Scientist: The target is an XAC2610-related protein from Pseudomonas: MKNNGHHKINDFIFEIDKKLHIKLDDFNFDGLEDFAVWHTDDGMGTYTIFRVFVYDAKKGEFTENFPSCGDEFINLIIDKKNKSLNSTYYEDNIPKQCVTTLPAKAANR

The starting design is an 81-residue minibinder: QFSRERMARLLRIFAVILSLLFGIPYEEFTRLLEENEEEIEEIFRRAYERYVSSPGMSYEDFIQELLNAIKDFIAEKRRRQ

The predicted pose of the binder on its target:
Amino acid sequence: MKNNGHHKINDFIFEIDKKLHIKLDDFNFDGLEDFAVWHTDDGMGTYTIFRVFVYDAKKGEFTENFPSCGDEFINLIIDKKNKSLNSTYYEDNIPKQCVTTLPAKAANR
Amino acid sequence: QFSRERMARLLRIFAVILSLLFGIPYEEFTRLLEENEEEIEEIFRRAYERYVSSPGMSYEDFIQELLNAIKDFIAEKRRRQ
């Protein structure tokens, strides 16, 4: 059974008293520019949490996407060679590598 | 150069972000952009000129500054009517 709990399902709200953090890139490798917003864990954290939004050309909208493992994209790296998103997730408090391939949305109708 | 197509795409991205973070309705954002097109274009042009003339400024820094400038502009327009 898949775990799809979103512990911080606060409607994509970020702490906004500081500068906004955005990354533009092609996260599903369909040739269209997507974006992510990110923040770092304050205090004790050494990791960065990404929320990825993929452009859906059919709808003309951006849709949030999630990693294949765990609840969040942690320390996301775009692997252009393998056309995948590499991130961290935790299982029994042990960090593990997650590889995610997001669906292409560039097809025109 | 900074094309109108790229500006339009960035504005769509900013609309999503501002709606998520500040609760600005997407339709209101679009209306304000249309009503203030010249000022929006000037904001983009000035930010881009600063970016290309600043060797230490990353593309991400440029996008973040642009987003904040648009946010401030829209907030001002909403407050003043």

Where do they meet?

Colleague: All structures and binding changes here are computed, not measured. The binder's helix 1 lays Ile13, Val16, Ile17 and Leu20 across a hydrophobic patch on the target's strands, formed by Ile22, Phe35, Val37, Phe53 and Phe62. From helix 4, Ile63 touches target Ile22 and Leu24, while Gln64 hydrogen-bonds to the backbone of Leu20 in a target loop.

Scientist: What does R6E/R12A/I63V do to the binder?

Colleague: Predicted affinity is about unchanged, so the starting design remains the reference. Glu6 loses arginine's salt bridge to target Glu33, and Ala12 gives up a marginal contact with target Phe62. Val63, though smaller, still reaches target Ile22 and Leu24. A new hydrogen bond from binder Glu60 to the backbone of target Leu24 may offset the losses.

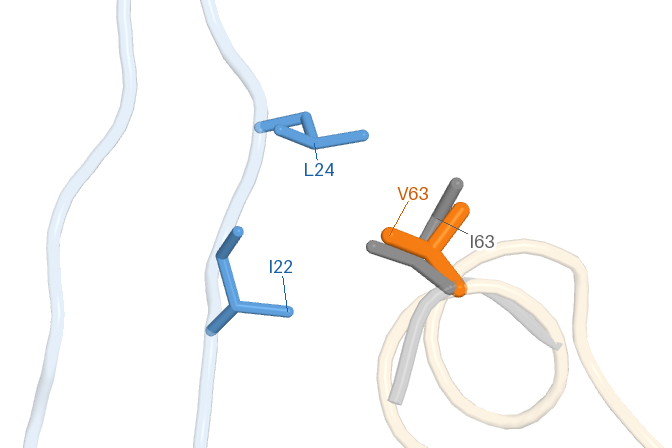
I63V beside target Ile22 and Leu24, with the old side chain gray, the new one orange and target residues blue. These views use one predicted model apiece and draw its polar contacts as dashes; the description keeps to bonds found in a majority of the models.

Scientist: How about L21V/Q64W/N68Y?

Colleague: It is inferior by the score. In the reference, binder Leu21 touches target Ile13 and Leu20, Gln64 hydrogen-bonds to target Leu20 and His21, and Asn68 grazes the same loop. Tryptophan cannot reproduce glutamine's amide bonding, which may matter, but the variant cannot be placed reliably.

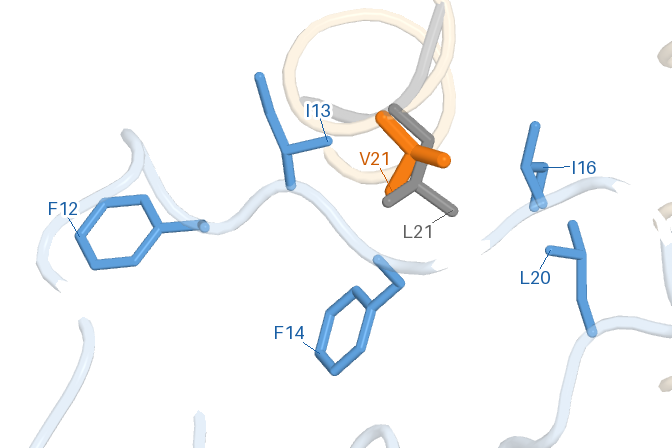
L21V overlaid on the reference pose, near target Ile13 and Leu20.

Scientist: And S3P/I13M/I17L?

Colleague: Predicted affinity is much higher, and this becomes the reference. Met13 keeps isoleucine's contacts with target Phe35 and Phe62 and adds Leu24, plausibly because its flexible chain reaches farther. Leu17 retains target Ile22 and Phe35 but loses Val37, and loop position 3 makes no lasting contact either way. The binder shifts, bringing its Arg9 against target Tyr55 and its Leu21 against target Phe12. No substitution can be credited alone.

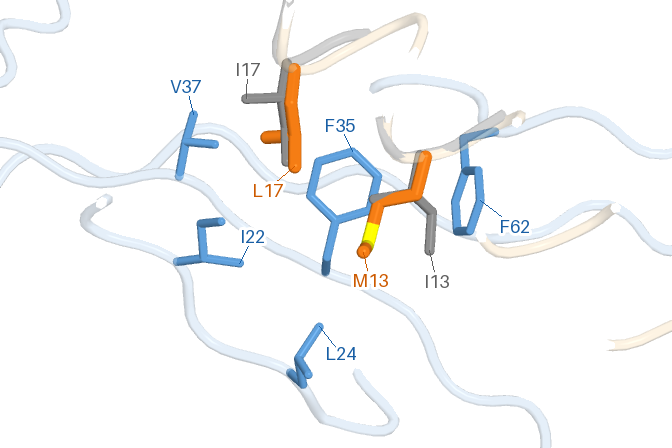
I13M and I17L near target Ile22, Leu24, Phe35 and Phe62, with the old binder overlaid on the new pose.

Scientist: What happens with R9A/R12M/L21M?

Colleague: The predicted effect is negative. Ala9 keeps target Tyr55 but no longer reaches Phe62. Met12 still lies against target Phe62, yet lacks arginine's hydrogen bond to the target's Gly60 backbone. Met21 trades target Phe12 for Ile16 and Leu20. The two arginines may supply reach and polar bonding that their replacements lack.

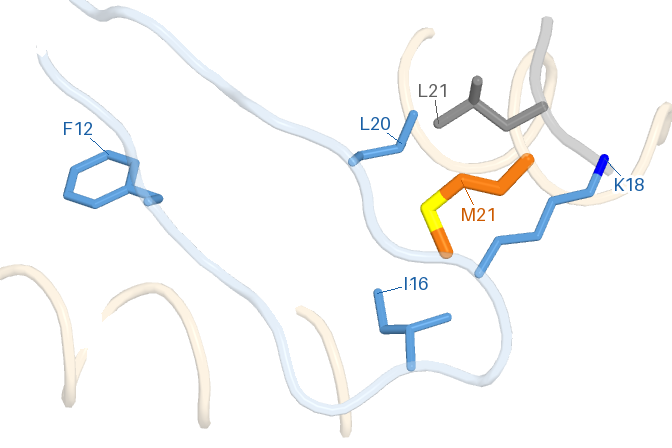
L21M among target Phe12, Ile16 and Leu20.

Scientist: What about L20V/F22L/Y59F?

Colleague: It is predicted to destabilize the complex greatly. In the reference, binder Leu20 rests on target Phe53, Phe22 brushes target Ile9, and Tyr59 covers target Leu24. All three replacements are smaller and could loosen the packing, but there is no dependable pose to confirm that.

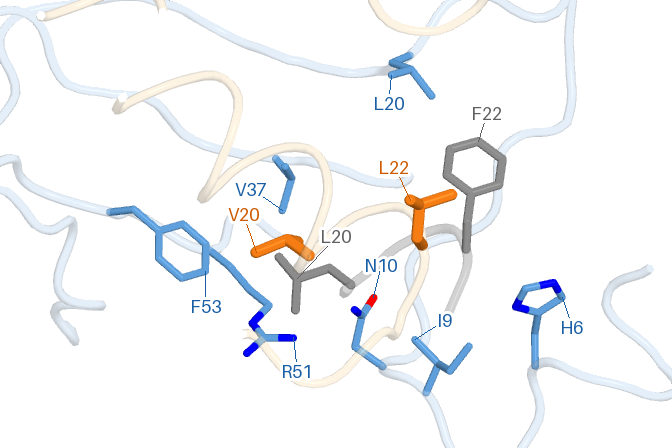
L20V and F22L overlaid on the reference pose, near target Ile9, Val37 and Phe53.

Scientist: How does L17Q/L20I/L21M fare?

Colleague: Predicted affinity is far lower, and the binder's placement is uncertain. The three leucines contact target Ile22, Phe35, Phe53 and Phe12 in the reference. Gln17 would put an amide against nonpolar side chains that offer it no hydrogen bonds, a plausible cost, though not isolated here.

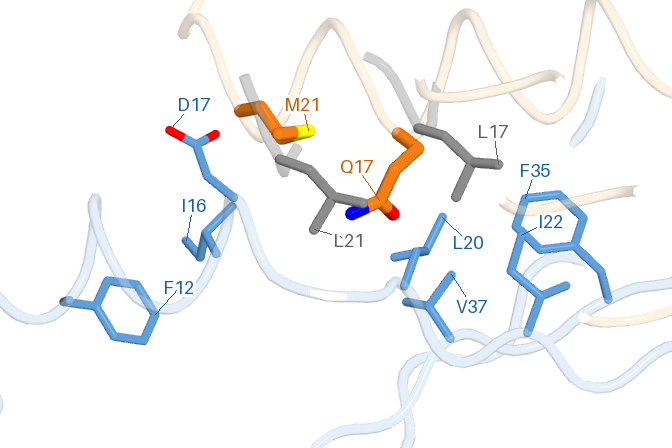
L21M and L17Q with target Phe12, Ile22 and Phe35.

Scientist: And V16I/L17M/D61P?

Colleague: This variant is inferior by the score. Ile16 adds target Phe62 to valine's contacts, and Met17 keeps target Ile22 and Phe35. However, Pro61 removes a salt bridge to target Lys19 and may distort helix 4, since proline lacks a backbone amide hydrogen. Nearby, binder Gln64 loses its hydrogen bond and packing with target Leu20.

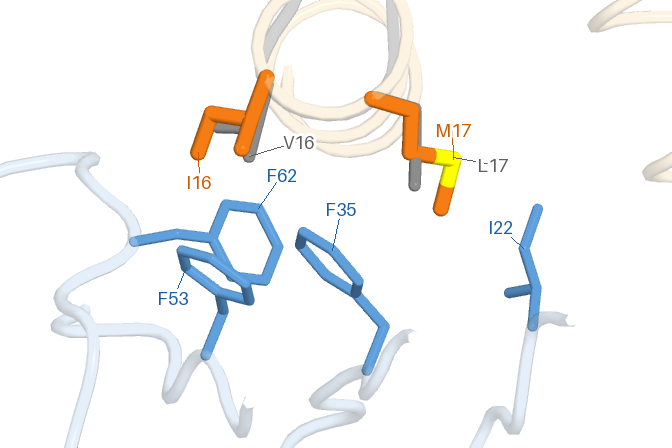
V16I and L17M near target Ile22, Phe35, Phe53 and Phe62, with the old binder overlaid on the new pose.

Scientist: What comes of R9F/R12N/M13D?

Colleague: The predicted effect is strongly negative, with no trustworthy pose. Asp13 would bury a charge where methionine fits among target Leu24, Phe35 and Phe62, which is usually costly. Replacing the arginines also puts their contacts with target Tyr55 and Gly60 at risk.

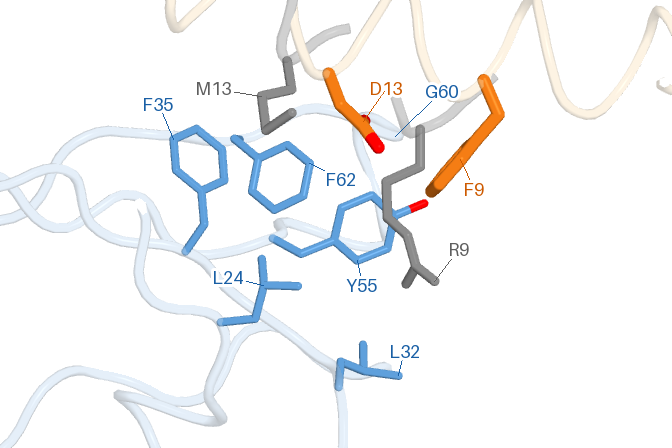
M13D and R9F with target Leu24, Phe35, Tyr55 and Phe62.

Scientist: What does R9Y/G23A/E60Y do?

Colleague: It is predicted to destabilize the complex. Tyr9 keeps arginine's partners and adds a hydrogen bond to target Glu33. Tyr60 meets target Ile9 and Phe12, whereas glutamate hardly engages, and loop position 23 stays off the interface. But the binder moves, and its Arg12 loses the bond to target Gly60 while its Met13 leaves target Leu24. Those losses may outweigh the gains.

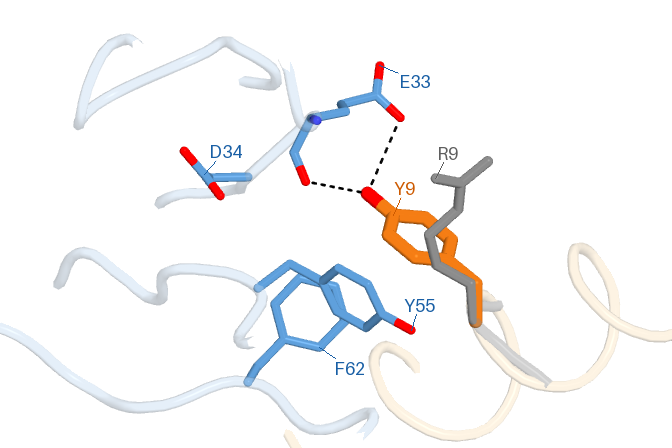
R9Y near target Glu33, Tyr55 and Phe62, with the old binder overlaid on the new pose.

Scientist: How about L17S/S19E/F22P?

Colleague: By the score it is far inferior. Small, polar Ser17 keeps target Ile22 but loses Phe35, probably leaving that patch poorly covered. Neither Glu19 nor Pro22 holds a contact, and proline may disturb the end of helix 1. Binder Tyr59 also leaves target Leu24, and binder Gln64 loses its bond to the target backbone.

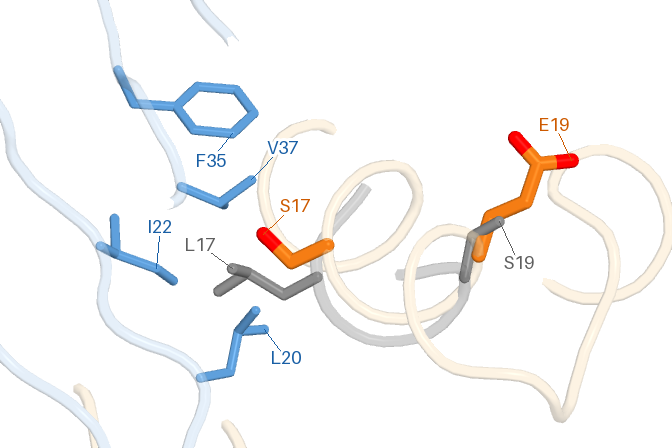
L17S and S19E with target Ile22 and Phe35, with the old binder overlaid on the new pose.

Scientist: And R12T/M13F/L21V?

Colleague: Predicted affinity is much lower. Thr12 touches target Phe62 but loses the Gly60 hydrogen bond. Phe13 exchanges target Leu24 for Phe14 and Ile22, while Val21 moves from target Phe12 to Ile16 and Leu20. The rigid ring may force a different seating, since binder Tyr59 and Gln64 lose contacts too.

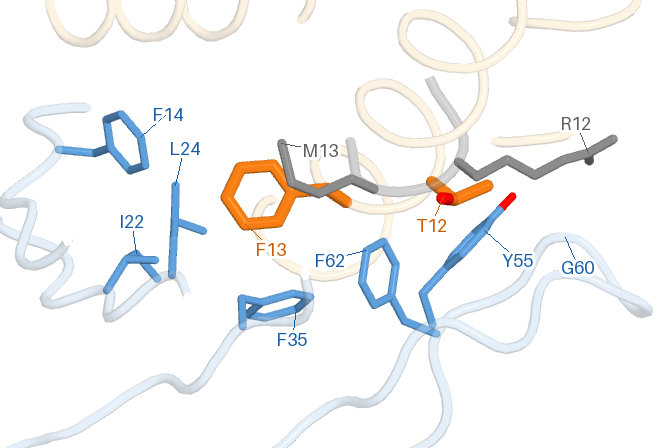
M13F and R12T with target Phe14, Leu24, Gly60 and Phe62.

Scientist: What happens with L17I/L20I/L67T?

Colleague: It is predicted to stabilize the complex and becomes the reference. Where leucine touches only target Phe53, binder Ile20 also reaches target Val37 and Arg51. Ile17 keeps target Ile22 and Phe35, Thr67 keeps target Leu20, and binder Tyr59 gains a hydrogen bond to target Glu33. Isoleucine's branching may fit these strands well, but L20I also appears in the much inferior Gln17 variant, so any benefit depends on its companions.

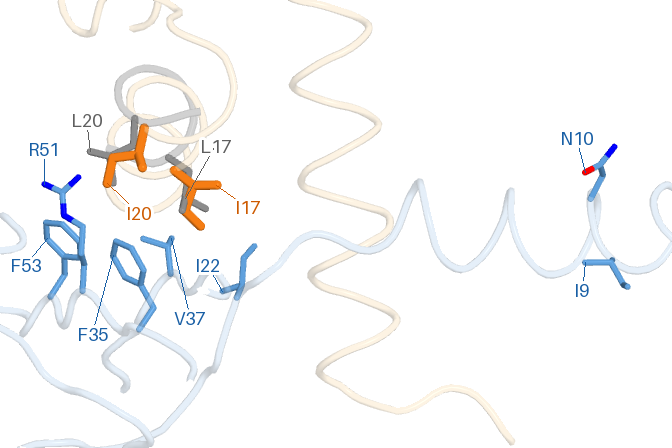
L20I and L17I with target Ile22, Phe35, Val37, Arg51 and Phe53.

Scientist: What about R12A/I17L/I40V?

Colleague: The predicted effect is strongly negative. Ala12 loses target Gly60, Leu17 spreads toward target Phe14 and Leu20, and position 40 in helix 3 remains out of contact. Binder Met13 leaves target Leu24, and binder Ile20 leaves target Val37 and Arg51. R12A and I17L are each tolerated in earlier combinations, so context seems to matter, perhaps partly because Arg12 now has a hydrogen bond to lose.

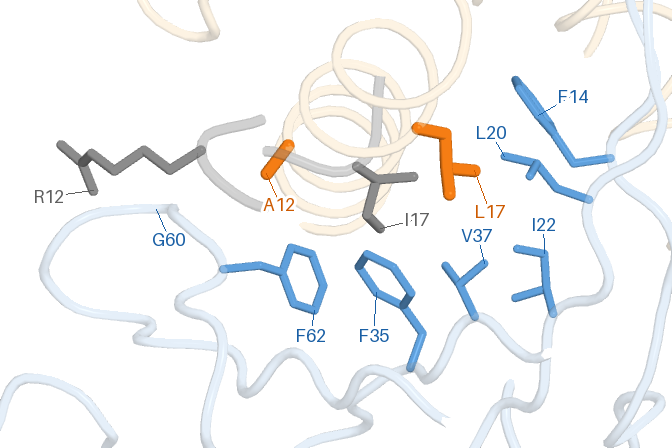
I17L and R12A with target Phe14, Ile22, Gly60 and Phe62.

Scientist: How does R12H/I17M/E60A compare?

Colleague: It is far inferior by the score. His12 touches target Glu61 and Phe62 without bonding to Gly60. Met17 leaves target Phe35 for Phe14 and Leu20, and Ala60 meets target Phe12, whereas glutamate grazes Leu24. Binder Met13 again loses target Leu24, suggesting a less favorable seating.

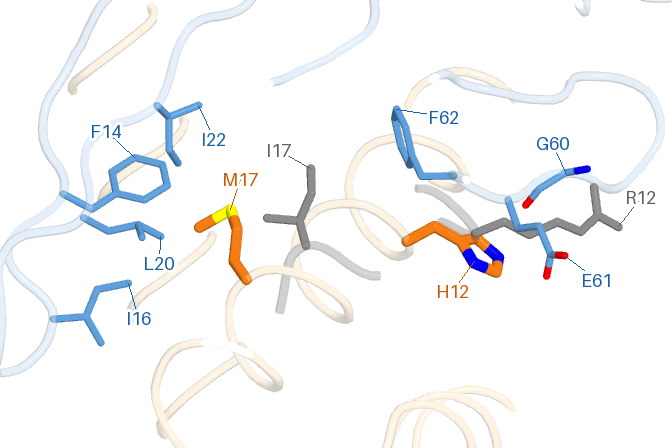
I17M and R12H with target Phe14, Leu20, Gly60 and Phe62.

Scientist: And A8K/F22L/E49A?

Colleague: Predicted affinity is far lower. Leu22 loses phenylalanine's contact with target Leu20, binder Arg12 lets go of target Gly60, and binder Ile20 leaves target Val37. Positions 8 and 49 have no stable target partners before or after, so contacts do not explain their part.

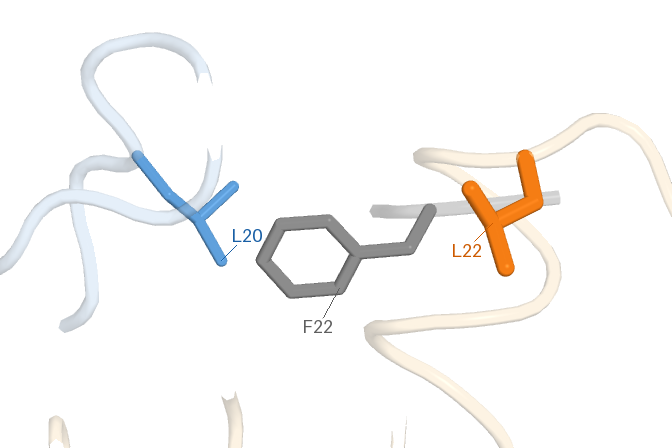
F22L beside target Leu20.

Scientist: What does M13F/I17T/E60D do?

Colleague: It is predicted to destabilize the complex substantially. Phe13 again swaps target Leu24 for Phe14 and Ile22. The more polar Thr17 keeps target Phe35 but trades Ile22 for Leu20, and Asp60 loses a faint contact with target Leu24. Both Phe13 variants suggest that a ring fits poorly here, though neither isolates it.

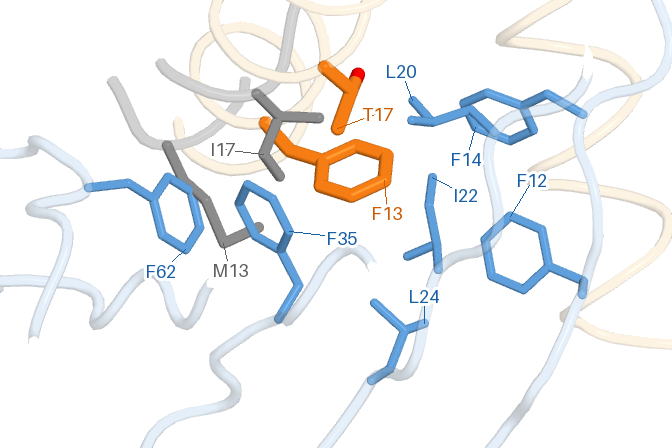
M13F and I17T with target Phe14, Ile22, Leu24 and Phe35.

Scientist: Which design is best overall?

Colleague: The one carrying S3P/I13M/L20I/L67T, with position 17 back at isoleucine. Its predicted affinity is much higher than the starting design's, and its interface is modelled with confidence. Its sequence is: QFPRERMARLLRMFAVILSILFGIPYEEFTRLLEENEEEIEEIFRRAYERYVSSPGMSYEDFIQELTNAIKDFIAEKRRRQ

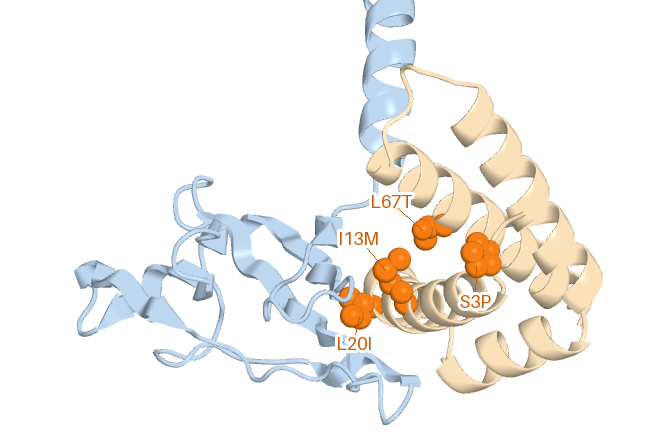
The final complex, with the target pale blue, the binder pale orange and side chains that differ from the start as orange spheres.

Scientist: So what does this target want from a binder?

Colleague: The predictions favor a helix of nonpolar, nonaromatic side chains over the target's strands: flexible Met13 against target Leu24, Phe35 and Phe62, Val16 against Phe35 and Phe53, Ile17 against Ile22 and Phe35, and Ile20 against Val37, Arg51 and Phe53. Around that core, they favor binder Arg9 lying on target Tyr55, binder Leu21 and Phe22 on target Leu20, and hydrogen bonds from binder Arg12 and Gln64 to the target backbone and from binder Tyr59 to target Glu33.

They disfavor charge or a ring at binder position 13, polar residues at 17, proline in the contacting helices, and new contacts gained by displacing established ones. Because the substitutions come in groups, each preference remains an inference.